The target is nucleoid-associated protein EG19_04065 from Thermoanaerobaculum.

Target sequence: MKIQELLRQAQKAQESLQQQLSQLEVEGRAGGGLVVVRLNGLKELKGVSFEPSALTEADAELLAEMVKVAWEEAAREADAKAKGLLASMGLPGGLF

Starting nanobody, numbered sequentially along the chain: EVQLVESGGGLVQAGGSLRLSCVASGILIRNRVLAWYRQPPGNERDWVATILRRLLLYADSVKGRFTVSRDNAKNTLYLQMNSLEPEDTATYYCWDLRLKIWGQGTLVTVSS

Structure prediction before any mutation:
């Protein structure tokens, strides 16, 4: 097998993976829904939503912590979906 | 050292009631985001209810049957569970959002 063909196949697989990950959406929740963060499979931020009453009941420091917690959960979900996608494509989970 | 200790679980017939307690030590629970989760046998941990000051949130499956509350003087979070169903059988945990700590859990078994 030619080395150049192996490199071309690897590049196409990486491009396909990144395109498919960009189409996946995940979300994470703080406190069951006080803050909801949405990411795509590349962990790009798609949105942040707040329970309206949380804006009046929490101070800025607590709201910021809830955003961080929700983001961390969404990021774990994005990793899980990426791992599943790699498996369905026959690729090892550590390719990225 | 900060600890959350759940208690009040037990065996109860369907239609019955239980009150769970979560006693906190090492922190004051006032103004914190505190939650109840439950883990049914052989299943993942599910969110049940959250309290932040006067804001109360409930999972749809328990809404109208369960009530979360706290007593700041006793540094204790409560979960009042009414009209219990066999599907409520689980180990119940309390959780502090900022510290990301769990208690050891208390088992609730609802027999039909």

All structures and outcomes here were computed, so each change in binding is a prediction rather than a measurement.

## Trial 1

R30E+V33I+R54T gave a large predicted loss, and the starting design remained the incumbent. In that design, Val33 of CDR1 lay against the target's Leu34 and Leu62, Arg54 of CDR2 formed a salt bridge with the target's Glu57, and Arg30 had no lasting contact. The variant could not be placed reliably. Threonine cannot replace arginine's charge, and isoleucine may have crowded the hydrophobic contact, but their effects could not be separated.

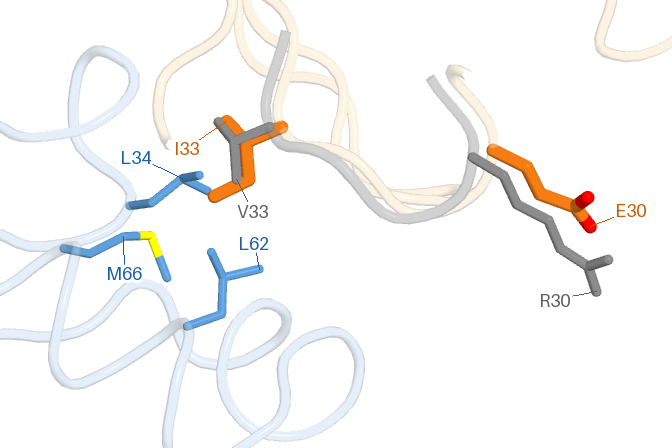
V33I and R30E near the target's Leu34, Leu62 and Met66, with old side chains gray, new ones orange and target residues blue. The close-ups each come from a single predicted structure, whose polar contacts are dashed; only those that persist from model to model count as bonds in the text.

## Trial 2

With N31S+R54D+L97D, predicted binding was greatly reduced, and the incumbent stayed. The binder's Asn31 had made no regular contact, but Leu97 in CDR3 had covered the target's Ala30, Met66 and Val69. No dependable binding mode emerged. Aspartate probably suited neither site, bringing charge to a nonpolar patch at position 97 and a like charge toward the target's Glu57 at position 54.

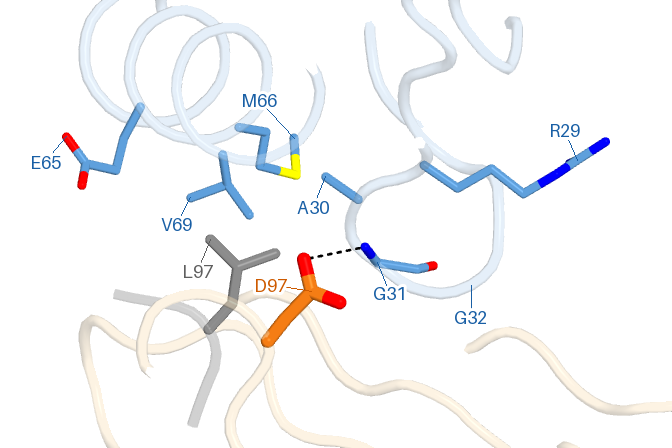
L97D beside target residues including Ala30, Met66 and Val69.

## Trial 3

T50P+R54N+L57I made a far poorer predicted binder and was dropped. In CDR2, Thr50 had hydrogen-bonded to the backbone of the target's Gly31, while Leu57 touched the target's Leu34 and Glu51. Proline has no hydrogen-bond donor, and asparagine cannot keep the Arg54 salt bridge. Either loss might have mattered, though the variant's placement was too uncertain to tell.

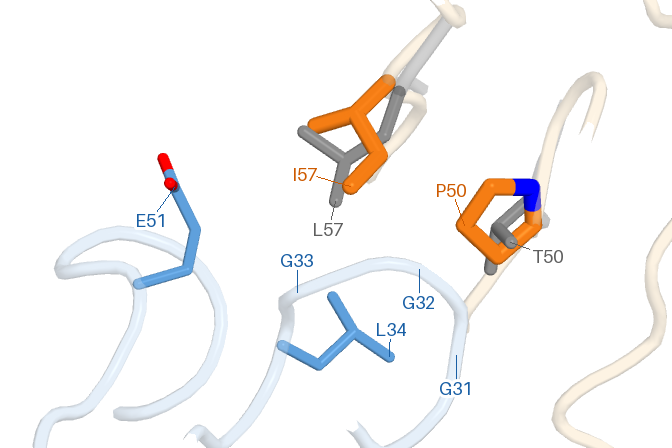
L57I and T50P, laid onto the incumbent's pose, near the target's Gly31, Leu34 and Glu51.

## Trial 4

R30E+R53K+K100R brought a predicted gain and became the incumbent. In CDR3, Lys100 had paired with the target's Glu72; Arg100 bridged both Glu65 and Glu72, despite lying near the target's like-charged Lys68. Arginine's broad guanidinium group is well suited to spanning carboxylates along a helix. In CDR2, Lys53 kept its predecessor's contact with the target's Glu57 and added a hydrogen bond to that residue's backbone. Glu30 stayed off the interface.

The binder's Leu97 also shifted from the target's Ala30 toward Glu65, and its Leu52 lost touch with Leu62. The new polar contacts plausibly outweighed those losses.

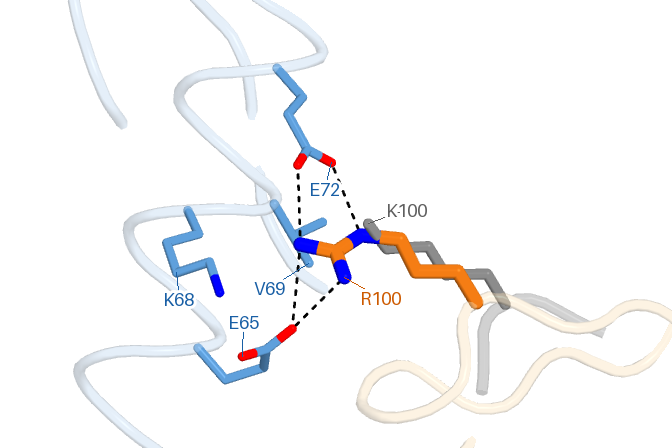
K100R among the target's Glu65, Lys68, Val69 and Glu72.

## Trial 5

V33L+L55I+R98G was predicted to weaken binding severely, leaving the incumbent in place. The binder's Val33 had met the target's Leu34 and Leu62, its Leu55 had rested on Leu34, Ser53 and Ala54, and its Arg98 had only grazed Glu61 and Glu65. No trustworthy complex was obtained, and the old contacts did not explain so large an effect from conservative swaps and the removal of a marginal side chain.

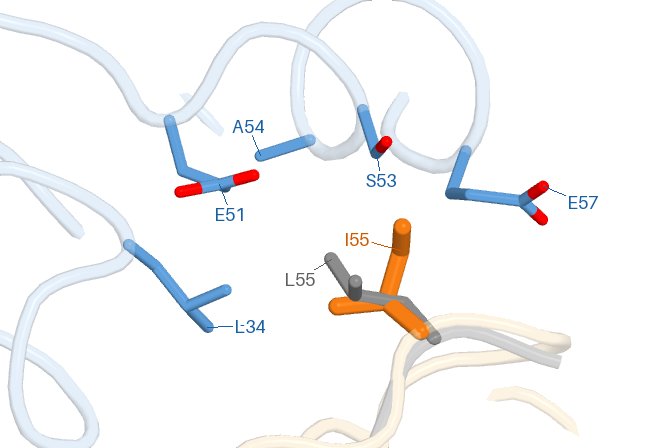
L55I, laid onto the incumbent's pose, near the target's Leu34, Ser53 and Ala54.

## Trial 6

N31Q+R54D+L55S+L97E produced a predicted loss and was not kept. The nanobody bound in a different pose, with Gln31 and Asp54 out of regular contact and the salt bridge from position 54 gone. Ser55 left the target's Leu34, Ser53 and Ala54 to touch Leu62 and hydrogen-bond to the backbone of Asp59. Glu97 retained the target's Val69 but not Glu65 or Met66. Adding acids against an acidic surface while removing leucines probably disfavored the original arrangement.

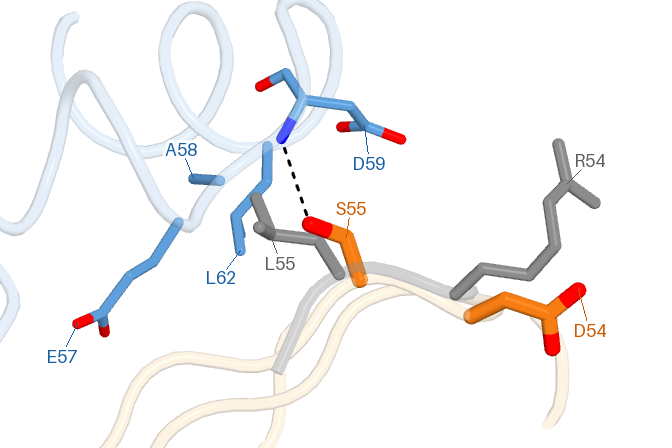
L55S and R54D, with the old binder laid onto the new pose, near the target's Glu57, Asp59 and Leu62.

## Trial 7

Predicted binding improved with L28I+L52F+L55I+L57K, which became the incumbent. In CDR2, Leu52 had touched only the target's Glu57, whereas Phe52 also reached Leu34, Ala58 and Leu62, suggesting that the ring filled a hydrophobic space. The binder's Leu57 had touched the target's Leu34; Lys57 lay along Gly32, Gly33 and Leu34 and formed a salt bridge with Glu51, using both its nonpolar stem and its charged tip.

The binder's Ile55 kept the target's Ser53 and Ala54 but gave up Leu34, while Ile28 remained away from the interface. Lys53 of the binder also gained a salt bridge with the target's Glu57.

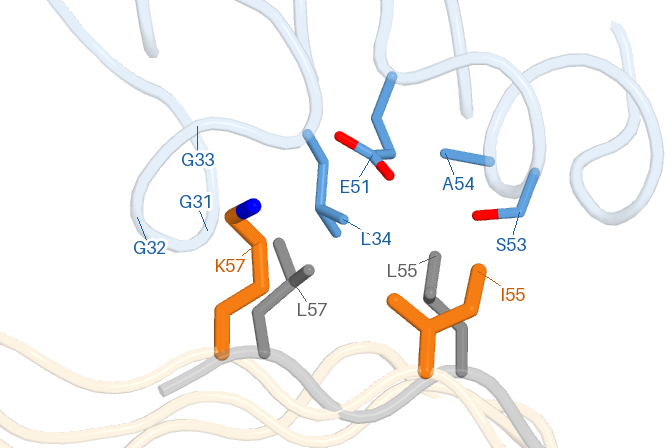
L55I and L57K near the target's Gly32, Gly33, Leu34, Glu51, Ser53 and Ala54.

## Trial 8

For I55N+K57V+R100N, the result was a large predicted loss, so the incumbent stood. The mutations removed the binder's charged partners for the target's Glu51, Glu65 and Glu72, and put a polar amide where Ile55 had met the target's Ser53 and Ala54. The variant had no convincing placement, consistent with losing salt bridges in both CDR2 and CDR3.

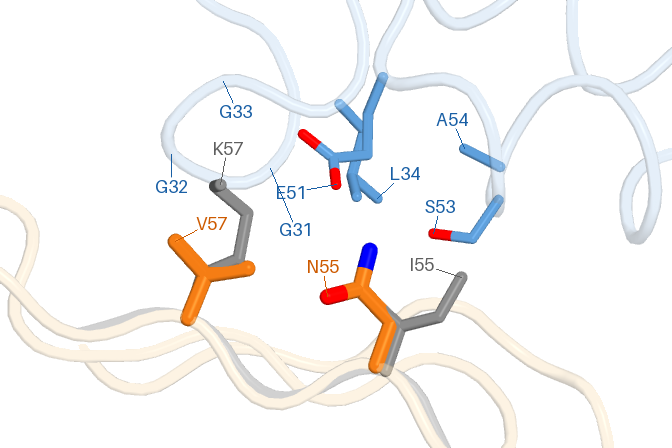
K57V and I55N, laid onto the incumbent's pose, near the target's Leu34, Glu51, Ser53 and Ala54.

## Trial 9

K57S+L97D+R98S sharply reduced predicted binding and was set aside. In the incumbent, Lys57 paired with the target's Glu51, and Arg98 now paired with Asp59 and leaned on Leu62. Serine has neither their reach nor their charge. Asp97 also replaced a leucine that had touched the target's Glu65, Met66 and Val69. As in trial 2, a variant with this aspartate could not be positioned reliably, although other mutations accompanied it both times.

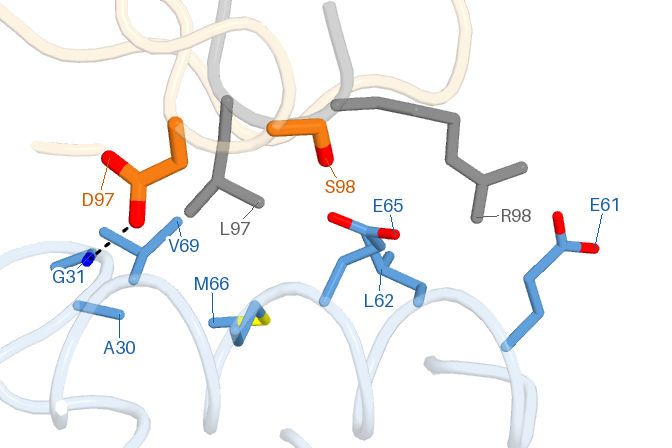
L97D and R98S near the target's Leu62, Glu65, Met66 and Val69.

## Trial 10

F52R+I55S+R98M+R100Y was a much poorer predicted binder than the incumbent, which was retained. Arg52 introduced a charge where phenylalanine had met the target's Leu34 and Leu62, and Ser55 offered less nonpolar surface than isoleucine. Neither Met98 nor Tyr100 could preserve the CDR3 salt bridges. With the complex left uncertain, any of these changes could have contributed.

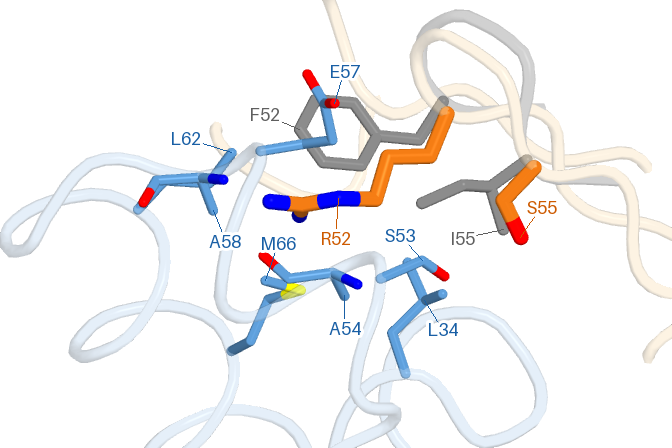
F52R and I55S, laid onto the incumbent's pose, near the target's Leu34, Ser53, Glu57 and Leu62.

## Trial 11

A large predicted loss followed F52W+L97I+R98G, and none was carried forward. No credible binding mode was found. Tryptophan may have been too bulky for the space Phe52 occupied among the target's Leu34, Glu57, Ala58 and Leu62. Isoleucine branches closer to the backbone than leucine and may have fitted the target's Met66 and Val69 less well. Gly98 also removed the salt bridge to the target's Asp59.

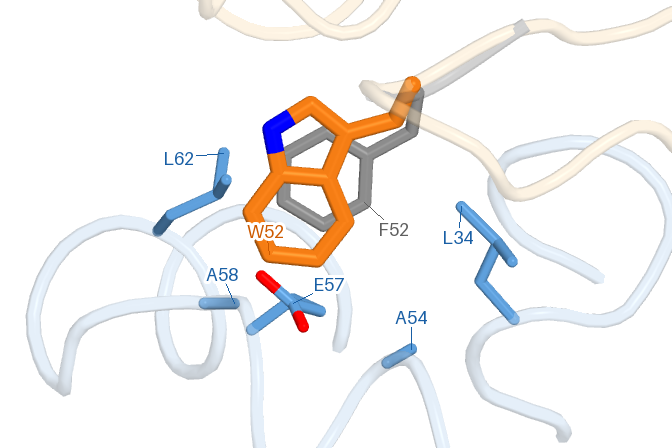
F52W, laid onto the incumbent's pose, among the target's Leu34, Glu57, Ala58 and Leu62.

## Trial 12

V33P+F52L+K57L was predicted to weaken binding, so the incumbent was unchanged. The binder's Pro33 kept the target's Leu62 but lost Leu34, and its Leu52 kept Glu57 and Leu62 but lost Leu34 and Ala58. Leu57 still touched the target's Leu34, without the bridge to Glu51. Farther away, the binder's Lys53 lost its salt bridge and Leu97 withdrew from the target's Glu65 and Met66, although Arg100 settled against Glu65. The broadly thinner interface probably explained the result.

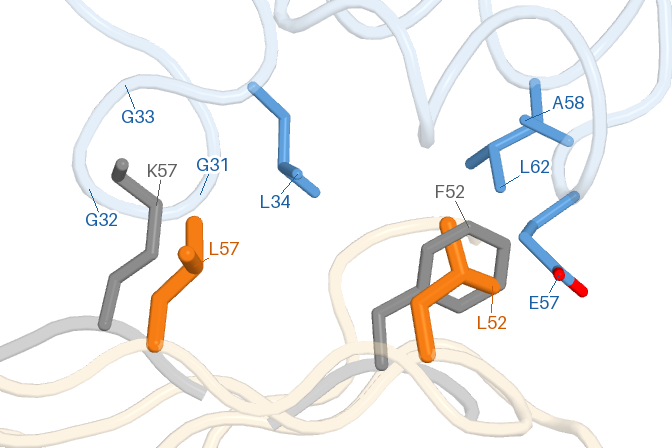
F52L and K57L near the target's Gly33, Leu34, Glu57 and Leu62.

## Trial 13

With F52L+K53R+K57L, predicted binding was reduced, and the variant was discarded. The binder's Arg53 reproduced all of lysine's interactions with the target's Glu57, and Ile55 picked up Leu34. However, Leu52 missed the target's Ala58 and Leu62, and Leu57 could not pair with Glu51. Trials 12 and 13 both restored the starting leucines, which suggested that Phe52, Lys57 or both were valuable without distinguishing between them.

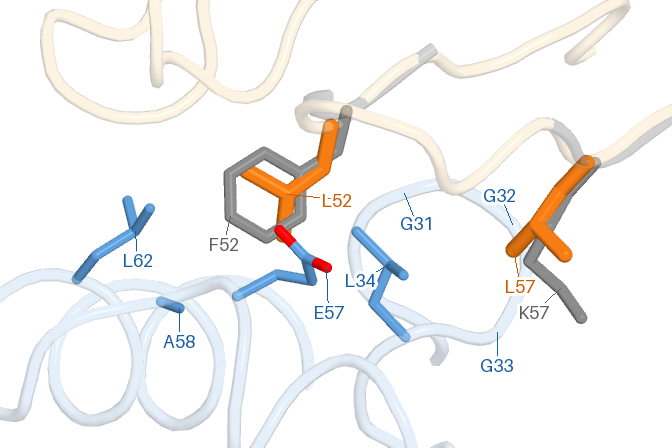
F52L and K57L beside the target's Leu34, Glu57, Ala58 and Leu62.

## Trial 14

N31K+V33L+R98G gave a better predicted binder, which took over as the incumbent. The longer Leu33 kept the target's Leu62 and exchanged Leu34 for Met66, while Lys31 made no lasting contact. Gly98 gave up the salt bridge to the target's Asp59 and only brushed Leu62 and Glu65. Elsewhere, the binder's Trp95 gained the target's Val69, while Trp47 lost Gly31, Phe52 lost Leu34 and Lys57 lost Gly32. Closer hydrophobic contact with the target's helix may have outweighed these losses.

V33L and R98G had both appeared in trial 5 with the opposite outcome. The surrounding sequence now included Phe52 and Lys57, among other differences, so their effect seemed to depend on context.

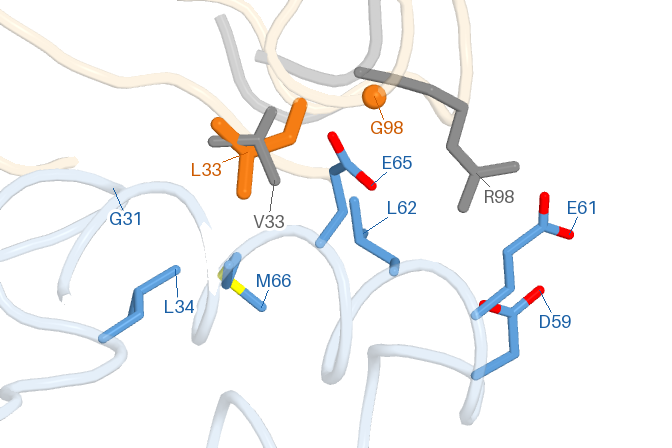
V33L and R98G near the target's Leu34, Asp59, Leu62, Glu65 and Met66.

## Trial 15

W95M+L97Y+R100Q, all in CDR3, led to a large predicted loss and was not adopted. Met95 lost tryptophan's contact with the target's Val69. Tyr97 left the target's Glu65, Met66 and Val69 for Ala30 and Gly31, hydrogen-bonding to the Gly31 backbone. Neutral Gln100 only skimmed the target's Glu65 and Val69, without arginine's salt bridges. The new hydrogen bond apparently could not compensate for CDR3 largely releasing the helix.

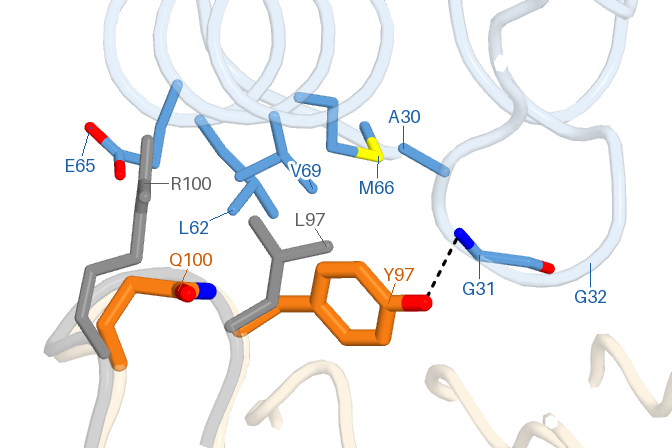
L97Y and R100Q near the target's Ala30, Gly31, Glu65, Met66 and Val69.

## Trial 16

Predicted binding fell steeply with L33V+K53G+K57A, and the incumbent held. Val33 shortened the side chain that had reached the target's Met66, while Gly53 and Ala57 removed the charges paired with the target's Glu57 and Glu51. The variant's position was unresolved. Because valine had served at position 33 in earlier incumbents, the missing lysines were the likelier cause.

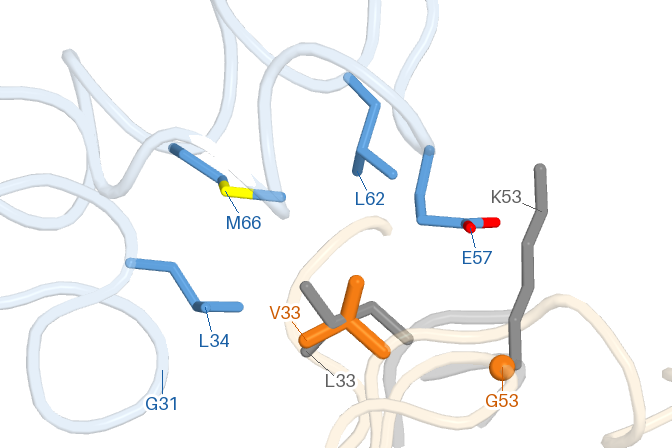
L33V and K53G near the target's Leu34, Glu57, Leu62 and Met66.

## Trial 17

W95F+L97F+G98P yielded a poorer predicted binder and was passed over. Phe95 still met the target's Val69, and Phe97 kept Met66 and Val69 while trading Glu65 for Gly31. Pro98 rested on the target's Leu62, which glycine had only grazed. The binder's Trp47 regained the target's Gly31, but Arg100 lost its contact with Val69. These modest changes did not clearly explain the outcome, though proline may have constrained CDR3 unfavorably.

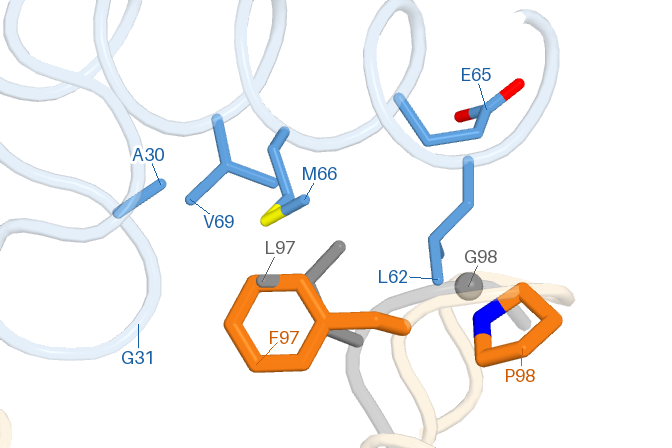
L97F and G98P near the target's Gly31, Leu62, Met66 and Val69.

## Trial 18

L33I+F52K+W95V was predicted to weaken binding greatly, and the incumbent remained. Ile33 reshaped the side chain facing the target's Leu62 and Met66, Lys52 put a charge where a ring had met Ala58 and Leu62, and Val95 offered less reach toward Val69. No reliable complex resulted. As with Arg52 in trial 10, a basic residue may have suited this largely nonpolar site poorly, despite the target's nearby Glu57.

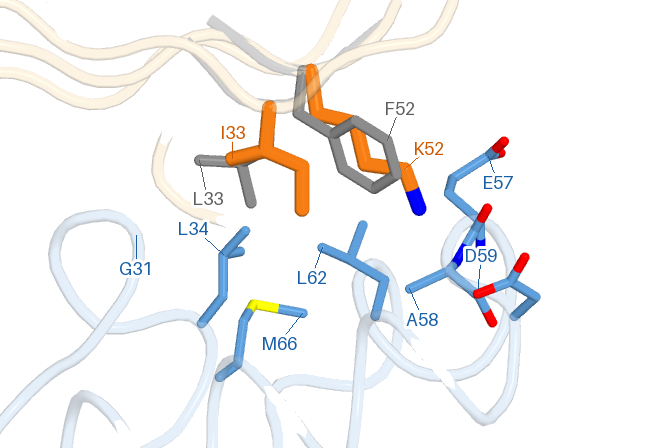
F52K and L33I, laid onto the incumbent's pose, near the target's Glu57, Ala58, Leu62 and Met66.

## What the predictions favor

The best design came from trial 14 and combined the mutations of trials 4, 7 and 14. Its modelled interface was confident, and it was a far better predicted binder than the start.

Final sequence: EVQLVESGGGLVQAGGSLRLSCVASGIIIEKRLLAWYRQPPGNERDWVATIFKRILKYADSVKGRFTVSRDNAKNTLYLQMNSLEPEDTATYYCWDLGLRIWGQGTLVTVSS

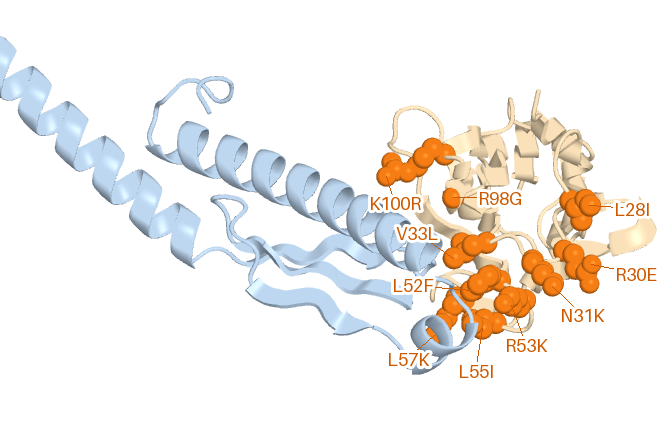
The final complex, with the target pale blue, the binder pale orange and side chains that differ from the start as orange spheres.

The predictions favored a hydrophobic center. The binder's Leu33 covered the target's Leu62 and Met66, Phe52 met Glu57, Ala58 and Leu62, and Trp95 and Leu97 shared Val69, with Leu97 also reaching Glu65 and Met66. Nearby, the binder's Ile55 rested on the target's Ser53 and Glu57. The target's glycine loop was held by the framework's Trp47 at Gly32 and by Thr50's hydrogen bond to the Gly31 backbone.

Around that center, the predictions favored long, basic side chains aimed at the target's glutamates: Lys53 for Glu57, Lys57 for Glu51, and Arg100 for Glu65 and Glu72. Not every salt bridge was needed, since position 98 ended as glycine.

Since mutations always came in groups, the cautions are inferences. The predictions argued against acids at binder positions 54 and 97, charge or extra bulk at 52, and neutral replacements for the basic residues at 53, 57 and 100.